# Substitutions in a minibinder for a STAS domain-containing protein

The target is a STAS domain-containing protein from Streptomyces.

Target sequence: MTVDPHHPSRSAPVTIAEADERHAVLAFAGDLDAPALGVLEELLLDPRLRRPGAWTLDMGDLTHIDLACAYALLRAVTRAPEPAVLTVRGARPAVHRTLRHAGLDTVATFVA

Starting binder sequence: MRREELMRRAEEVYREVNELREKYSDFKSPVANRVYEYVDDIYERVMESLEESDSEEDLELAEQFITAARLFKARLERRIAKWLRRRAQ

A model of the two together, with the target as the first chain:
Amino acid sequence: MTVDPHHPSRSAPVTIAEADERHAVLAFAGDLDAPALGVLEELLLDPRLRRPGAWTLDMGDLTHIDLACAYALLRAVTRAPEPAVLTVRGARPAVHRTLRHAGLDTVATFVA
Amino acid sequence: MRREELMRRAEEVYREVNELREKYSDFKSPVANRVYEYVDDIYERVMESLEESDSEEDLELAEQFITAARLFKARLERRIAKWLRRRAQ
């Protein structure tokens, strides 16, 4: 493994900003398109995300998301039999439309 | 018409994914199951909406479905090819 001194964060369009047994915060930035789906799915399997009763998706810096990635988010937050509280923060109109296409509008509260 | 063209393209990619599902029905993978579930769920929604509407929103949904389904198909094909190689060893 090599350490790059110009370690830009551009290769991480989604990160776990906070996670405990009750609440998870995922931060999104840039473009989350279909080639990123595998990376997104691996992050969504992180053990820290197994049991939160509440999710916050911070999308204030997210410029684009495609339908496949939006659907992966829906499946992750609806994985548990008990419904999780889902909040989407800061989604731009185009991002909001794609999340709605995937079905997140049925389970999420969208806030500015 | 754009609506009819998108319906044909959505049907084509859906059929292609189902051909893989049938041909490799003994390939058991959580990745494959998620691809099949996505394609089944979203294809049904696309075709139902396009039967009743040619709004820009519904056409955009269909275009997004076709693009994502093609990528999922390619990913599925690569996973199946890897699985076949391991079985041959």

All structures and outcomes here are a model's predictions rather than measurements, and real binding may differ.

1. What happens when the starting binder takes R45A and L61W together? It ranks worse, and neither substitution is kept. In the starting design, Arg45 hydrogen-bonds to the backbone of target His101, while Leu61 rests against target Leu67 and His101. The model cannot place the variant reliably. Alanine cannot make that side-chain hydrogen bond, and tryptophan may be too bulky, but the two effects cannot be separated.

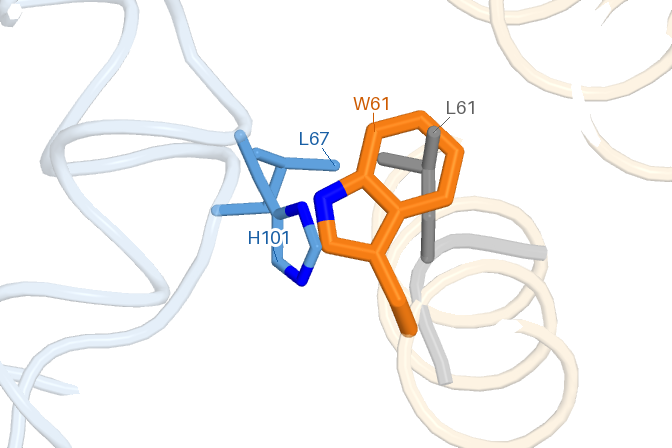
L61W overlaid on the earlier design's pose, with the old side chain gray, the new one orange, and target Leu67 and His101 blue. Dashes in these pictures mark polar contacts in a single prediction; a bond that most other predictions lack is treated as absent in the text.

2. How does the starting binder fare with E60D and Q64M, both in helix 3? It ranks far better and becomes the best design so far. Position 60 has no lasting target contact with either side chain. Met64 lies against target Leu67, as glutamine did, and may suit that nonpolar neighbor better, though neither substitution is tested alone. The binder also shifts: its Phe65 meets target Leu67, its Tyr38 meets target Arg75, and its Asp41 forms a salt bridge with that arginine. The bridge from binder Glu57 to target Arg100 is lost.

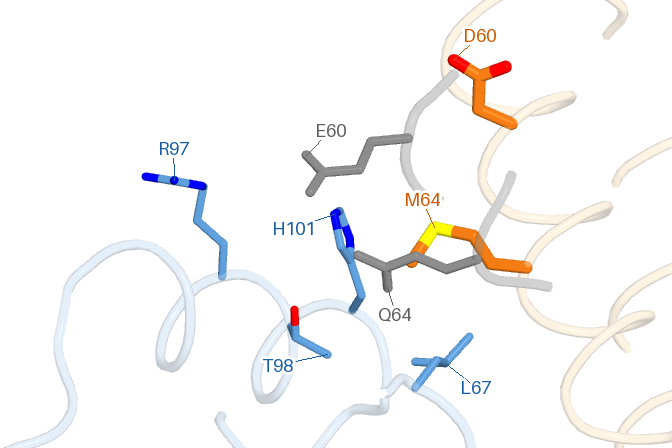
Q64M and E60D, shown with target Leu67, Arg97, Thr98 and His101.

3. What does F65K do in the same helix? By the model, it makes the design far less likely to bind, so Phe65 stays. The binder's ring sits against target Leu67 and Tyr71, whereas the lysine variant has no dependable placement. Putting a charge between those largely nonpolar side chains is probably costly.

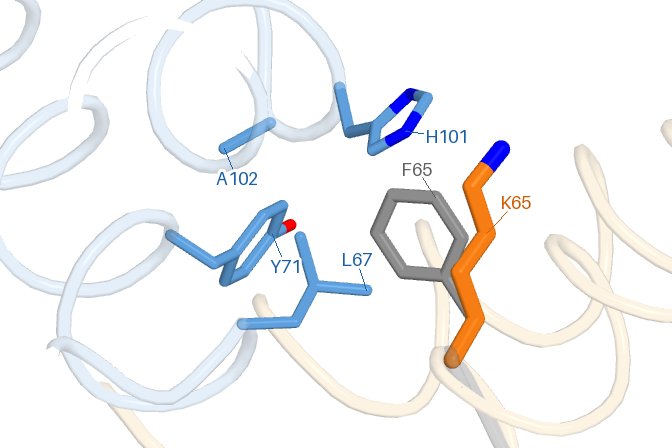
F65K overlaid on the earlier pose, with target Leu67, Tyr71, His101 and Ala102.

4. And if M64F comes together with F72R? The pair ranks far worse and is dropped. Binder Met64 touches target Leu67, and binder Phe72 lies among target Leu37, Ala68 and Tyr71. With both replaced, the predicted complex is uncertain. Arginine's charge in a hydrophobic patch is a plausible cause, but a rigid ring at 64 could also contribute.

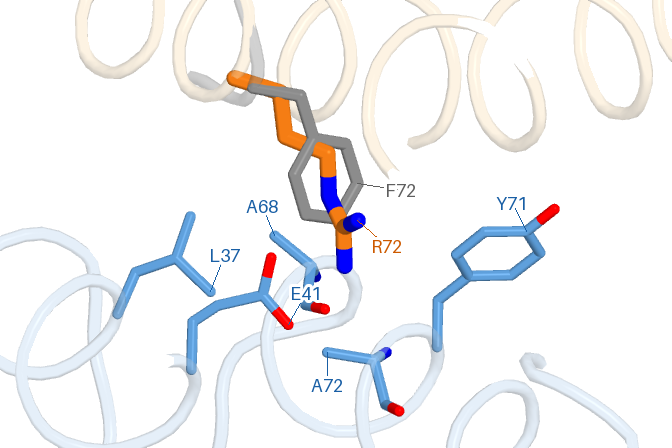
F72R overlaid on the earlier pose, with target Leu37, Ala68 and Tyr71 among its neighbors.

5. What follows from L61N, which changes polarity more than size? The design ranks far worse, and Leu61 is retained. This binder leucine leans on target His101; with asparagine, the model finds no convincing arrangement. Asparagine offers less nonpolar surface and is a poorer helix former, and either property might matter.

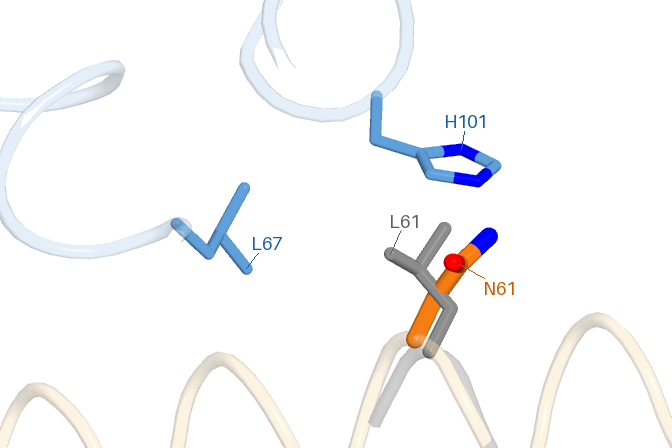
L61N overlaid on the earlier pose, beside target Leu67 and His101.

6. Farther along helix 3, what is the effect of L71R? Binding becomes far less likely, by the model, and the substitution is discarded. Binder Leu71 contacts target Ala34, while the arginine variant cannot be positioned with confidence. A long, charged side chain seems a poor partner for alanine's small methyl group.

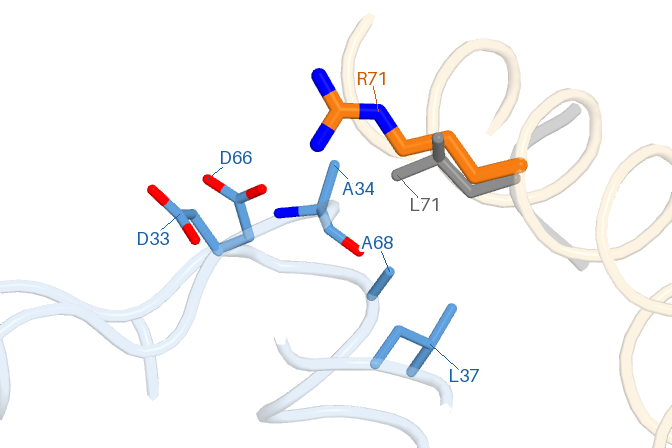
L71R overlaid on the earlier pose, with target Asp33, Ala34, Leu37, Asp66 and Ala68.

7. Turning to helix 2, how does R34I fare? It ranks far worse, so Arg34 remains. This binder arginine lies against target Leu45 and Arg79, despite sharing the latter's positive charge. Isoleucine removes the like-charge pairing, yet leaves no trustworthy placement. Arginine's reach and flexibility may be worth more than the repulsion costs.

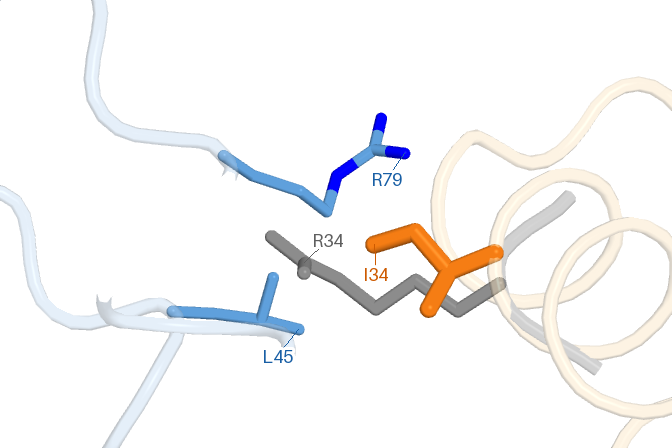
R34I overlaid on the earlier pose, near target Leu45 and Arg79.

8. What comes of pairing E37M in helix 2 with L71F in helix 3? The model rates this design far less likely to bind, and both substitutions are set aside. Binder Glu37 forms salt bridges with target Arg75 and Arg79, and binder Leu71 touches target Ala34. The variant's contacts are too uncertain to read. Methionine cannot supply the negative charge, and phenylalanine may crowd its site, so either could be responsible.

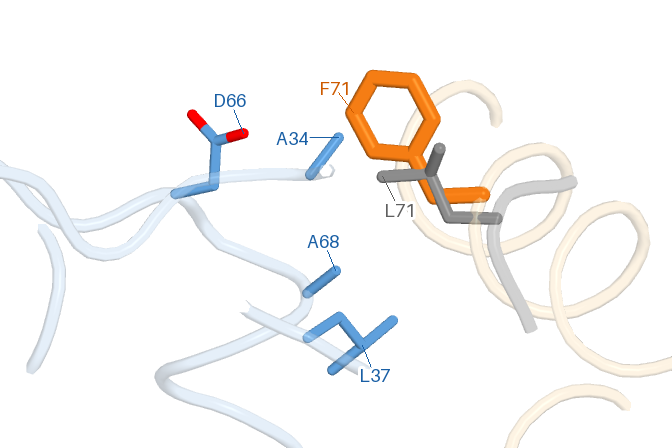
L71F, shown with target Ala34, Leu37, Asp66 and Ala68.

9. What about L71T on its own? This ranks far better and is now the best design so far. Binder Thr71 keeps the contact with target Ala34 and adds target Ala68. Threonine is compact and branches at its beta carbon, next to the backbone, a shape that may fit these alanines better. Elsewhere, binder Glu37 settles against target Arg75 and binder Arg75 against target Leu37, while the binder's Arg75 and Arg79 lose their salt bridges to target Glu42.

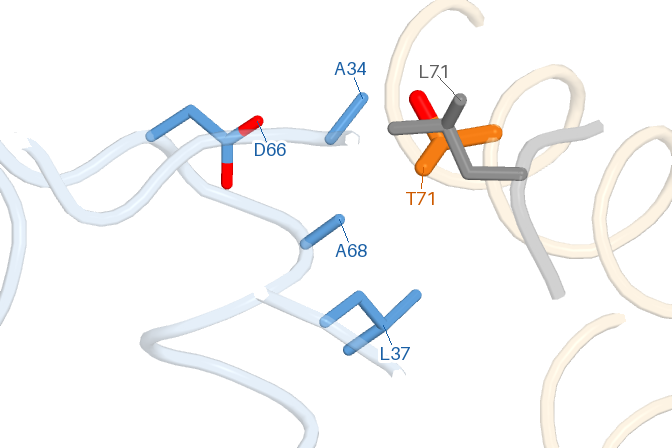
L71T, shown with target Ala34, Leu37, Asp66 and Ala68.

10. How does the design respond to Y38K in helix 2? It ranks far worse, and Tyr38 is kept. The binder's tyrosine rests on target Tyr71 and Arg75; with lysine, the model is unsure where the binder sits. A new positive charge beside the target's arginine is a likely difficulty.

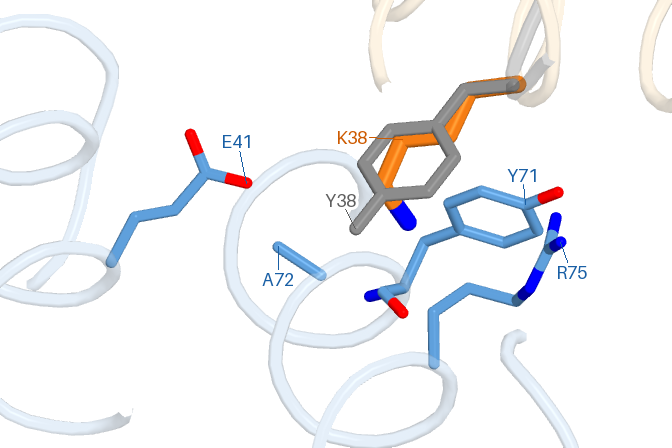
Y38K overlaid on the earlier pose, with target Glu41, Tyr71, Ala72 and Arg75.

11. What happens when F72M exchanges one hydrophobic side chain for another? The variant is far less likely to bind, by the model, and is not carried forward. Binder Phe72 reaches target Leu37, Ala68, Tyr71 and Ala72, of which methionine retains only Ala68 and Tyr71. Among other changes, binder Arg75 loses its salt bridge to target Glu41, while binder Arg79 regains one to target Glu42. In this design, thinner coverage of the hydrophobic patch may explain the drop.

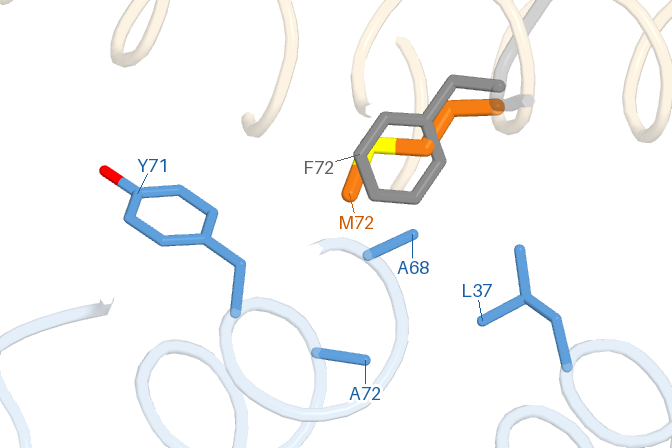
F72M, shown with target Leu37, Ala68, Tyr71 and Ala72.

12. Where does R75L, in the binder's helix 3, leave the design? It ranks better, giving a new best design so far. The arginine touched target Leu37 and formed a salt bridge with target Glu41. Leucine gives up the bridge and lies against target Leu37 and Gly38, where glycine's lack of a side chain probably lets a nonpolar group come close. In helix 2, binder Pro30 now meets target Leu45, binder Val31 meets target Glu41, and binder Arg34 hydrogen-bonds to that glutamate's backbone. Binder Asp41 loses its hydrogen bond to target Tyr71.

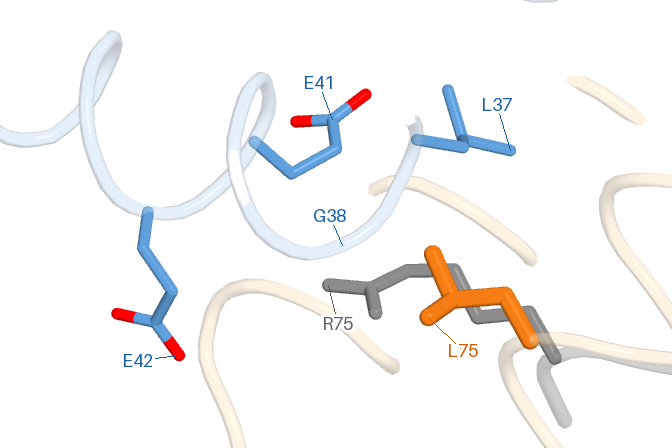
R75L, shown with target Leu37, Gly38, Glu41 and Glu42.

13. What do A68G and L75I do together in helix 3? They make binding far less likely in the model, and neither is adopted. Binder Ala68 nestles against target Leu67 and Ala68, and binder Leu75 covers target Leu37 and Gly38. No reliable complex emerges for the variant. Glycine removes a methyl group and can loosen a helix, while isoleucine moves the side chain's branch point; the loss could come from either.

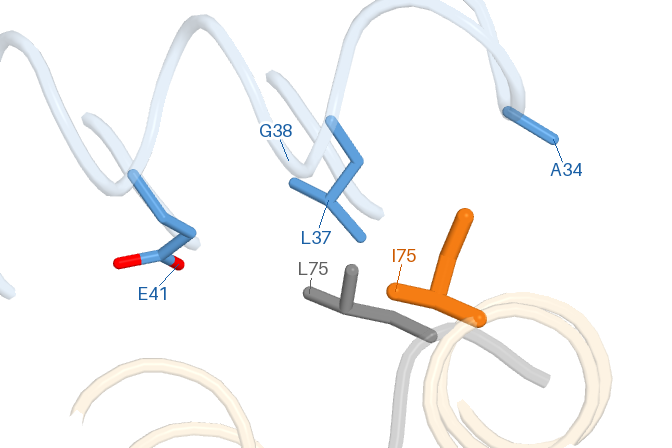
L75I, shown with target Ala34, Leu37, Gly38 and Glu41.

14. What if Y38E is combined with F72M? The ranking is about the same, and the best design so far stands. Binder Glu38 keeps tyrosine's contacts with target Tyr71, Ala72 and Arg75, but loses the hydrogen bonds to target Glu41 and Arg79 and brings a like charge near that glutamate. Binder Met72 this time matches phenylalanine's contacts with target Leu37, Ala68 and Tyr71, and binder Val31 and Arg34 gain contacts too. Keeping target Leu37 covered may explain the contrast with trial 11, although Y38E and the inherited R75L both distinguish the two cases.

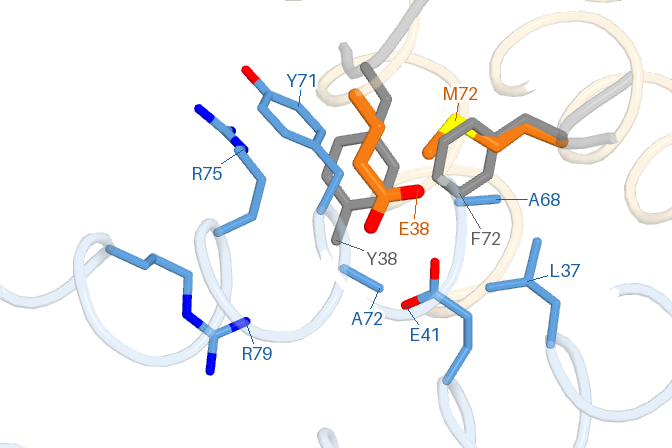
Y38E and F72M, shown with target residues including Leu37, Glu41, Tyr71 and Arg75.

15. How does F72N compare? It ranks far worse, leaving Phe72 in place. The binder's ring contacts target Leu37, Ala68 and Tyr71, whereas asparagine only grazes the first two. Helix 2 loses contacts as well, including those of binder Arg34 with target Leu45 and the backbone of target Glu41. A short, polar side chain apparently cannot span this patch.

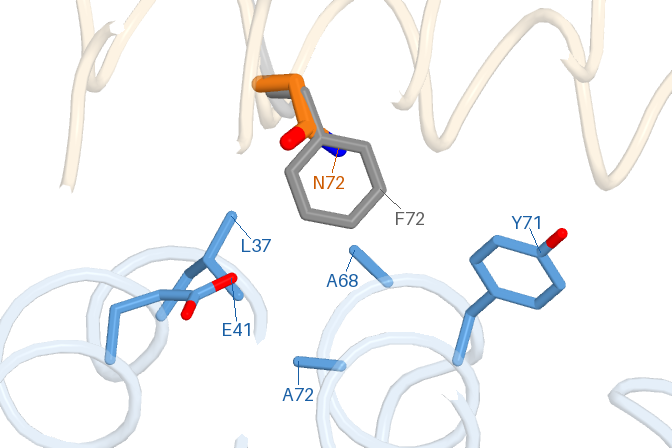
F72N, shown with target Leu37, Glu41, Ala68, Tyr71 and Ala72.

16. What results from placing two leucines in helix 3, F65L and T71L? By the model, the design is far less likely to bind, and the pair is rejected. Binder Leu65 holds on to target Leu67 but lacks phenylalanine's contact with target Tyr71, and binder Ala68 parts from target Leu67. Binder Leu71 touches target Ala34 and Ala68, just as threonine does. The missing ring may matter, but trial 9 suggests that leucine at 71 also has a cost.

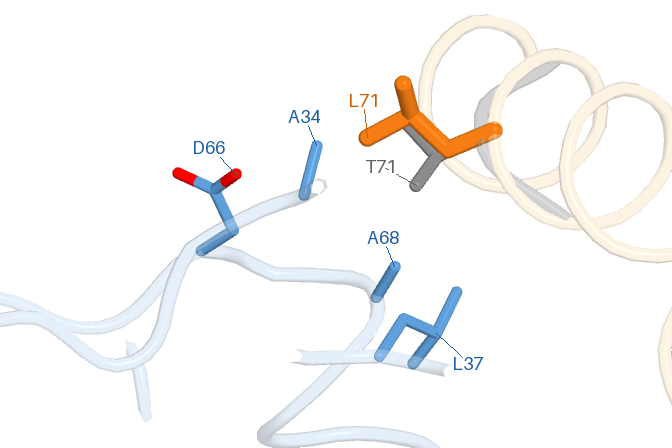
T71L, shown with target Ala34, Leu37, Asp66 and Ala68.

17. And what does T71I do alone? The design is about as likely to bind as before, by the model, so Thr71 stays. Isoleucine touches the same target Ala34 and Ala68. Binder Arg34 gains contacts with target Leu44, and binder Glu37 a salt bridge with target Arg79, without clear benefit. Since isoleucine shares threonine's beta branch but lacks its hydroxyl, shape seems more important here than polarity.

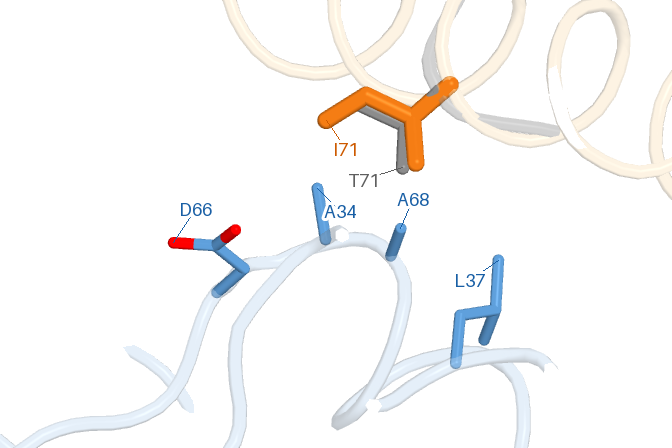
T71I, shown with target Ala34, Leu37, Asp66 and Ala68.

18. What is the effect of N33D, which adds a negative charge to helix 2? The ranking is essentially unchanged, and the substitution is not kept. Neither asparagine nor aspartate at binder position 33 makes a consistent target contact, which probably explains the indifference.

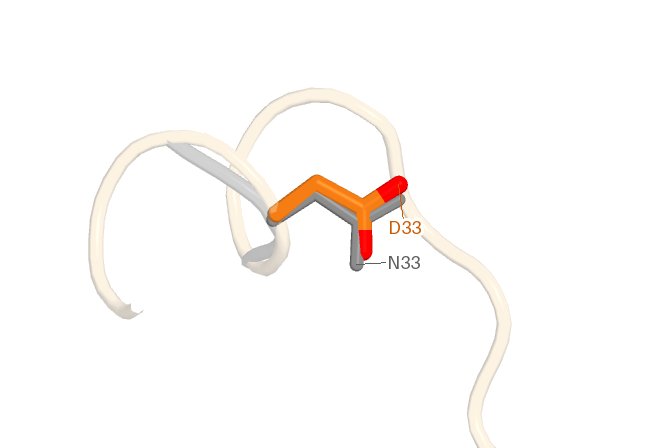
N33D, with no target residue close enough to be drawn.

19. How do R34Y and T71I fare as a pair? They rank far worse, and the best design so far is retained. Binder Arg34 forms a salt bridge with target Glu41, hydrogen-bonds to its backbone, and lies along target Leu45 and Arg79; binder Thr71 meets target Ala34 and Ala68. The model cannot settle on a placement for the variant. Because T71I alone changes little, R34Y is the likelier cause, perhaps because tyrosine lacks arginine's charge and flexibility.

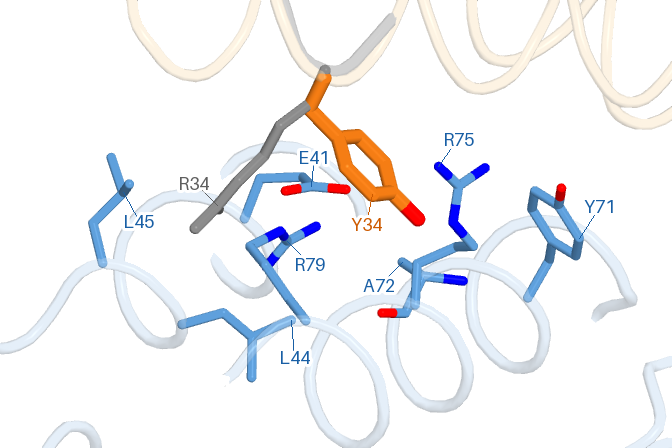
R34Y overlaid on the earlier pose, with target residues including Glu41, Leu44, Leu45 and Arg79.

The best design overall comes from trial 12. It carries E60D, Q64M, L71T and R75L, ranks far better than the starting binder, and has a confidently predicted interface.

Final binder sequence: MRREELMRRAEEVYREVNELREKYSDFKSPVANRVYEYVDDIYERVMESLEESDSEEDLDLAEMFITAARTFKALLERRIAKWLRRRAQ

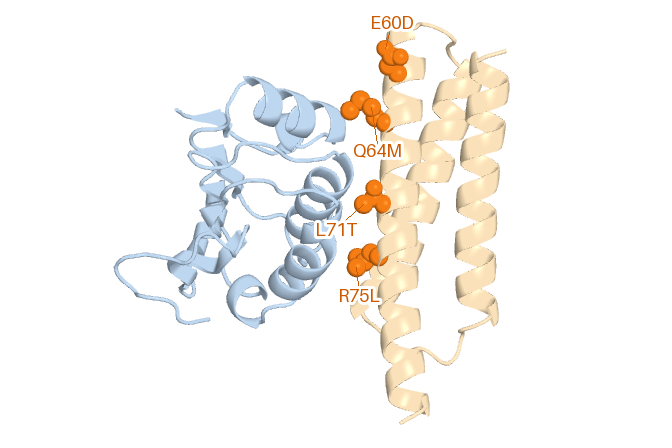
The whole final complex, with the target pale blue, the binder pale orange, and side chains that differ from the start as orange spheres.

What, then, does this target want from a binder? The predictions favor a mostly nonpolar face on helix 3. At one end, binder Leu61, Met64 and Phe65 cover the target's Leu67, Tyr71 and His101, with binder Ala68 close against target Leu67 and Ala68. Binder position 71 does best with a beta-branched residue, threonine or isoleucine, facing target Ala34 and Ala68. Position 72 calls for a large hydrophobic side chain that reaches target Leu37 as well as Tyr71, with phenylalanine more dependable than methionine. At binder position 75, leucine over target Leu37 and Gly38 is preferred to arginine, even at the price of a salt bridge.

On helix 2, the predictions favor a more polar face: binder Arg34 reaching target Glu41, binder Glu37 and Asp41 pairing with target Arg75, and binder Tyr38 lying against target Tyr71 and Arg75. Glutamate at 38 is also tolerated, at least alongside F72M.

The predictions argue against positive charge at binder positions 38, 65 and 71, asparagine at 61 or 72, leucine at 71, and isoleucine or probably tyrosine in place of Arg34. Glycine at 68, arginine at 72 and isoleucine at 75 also warrant caution, though each fares poorly only as part of a pair, and its own effect is unknown.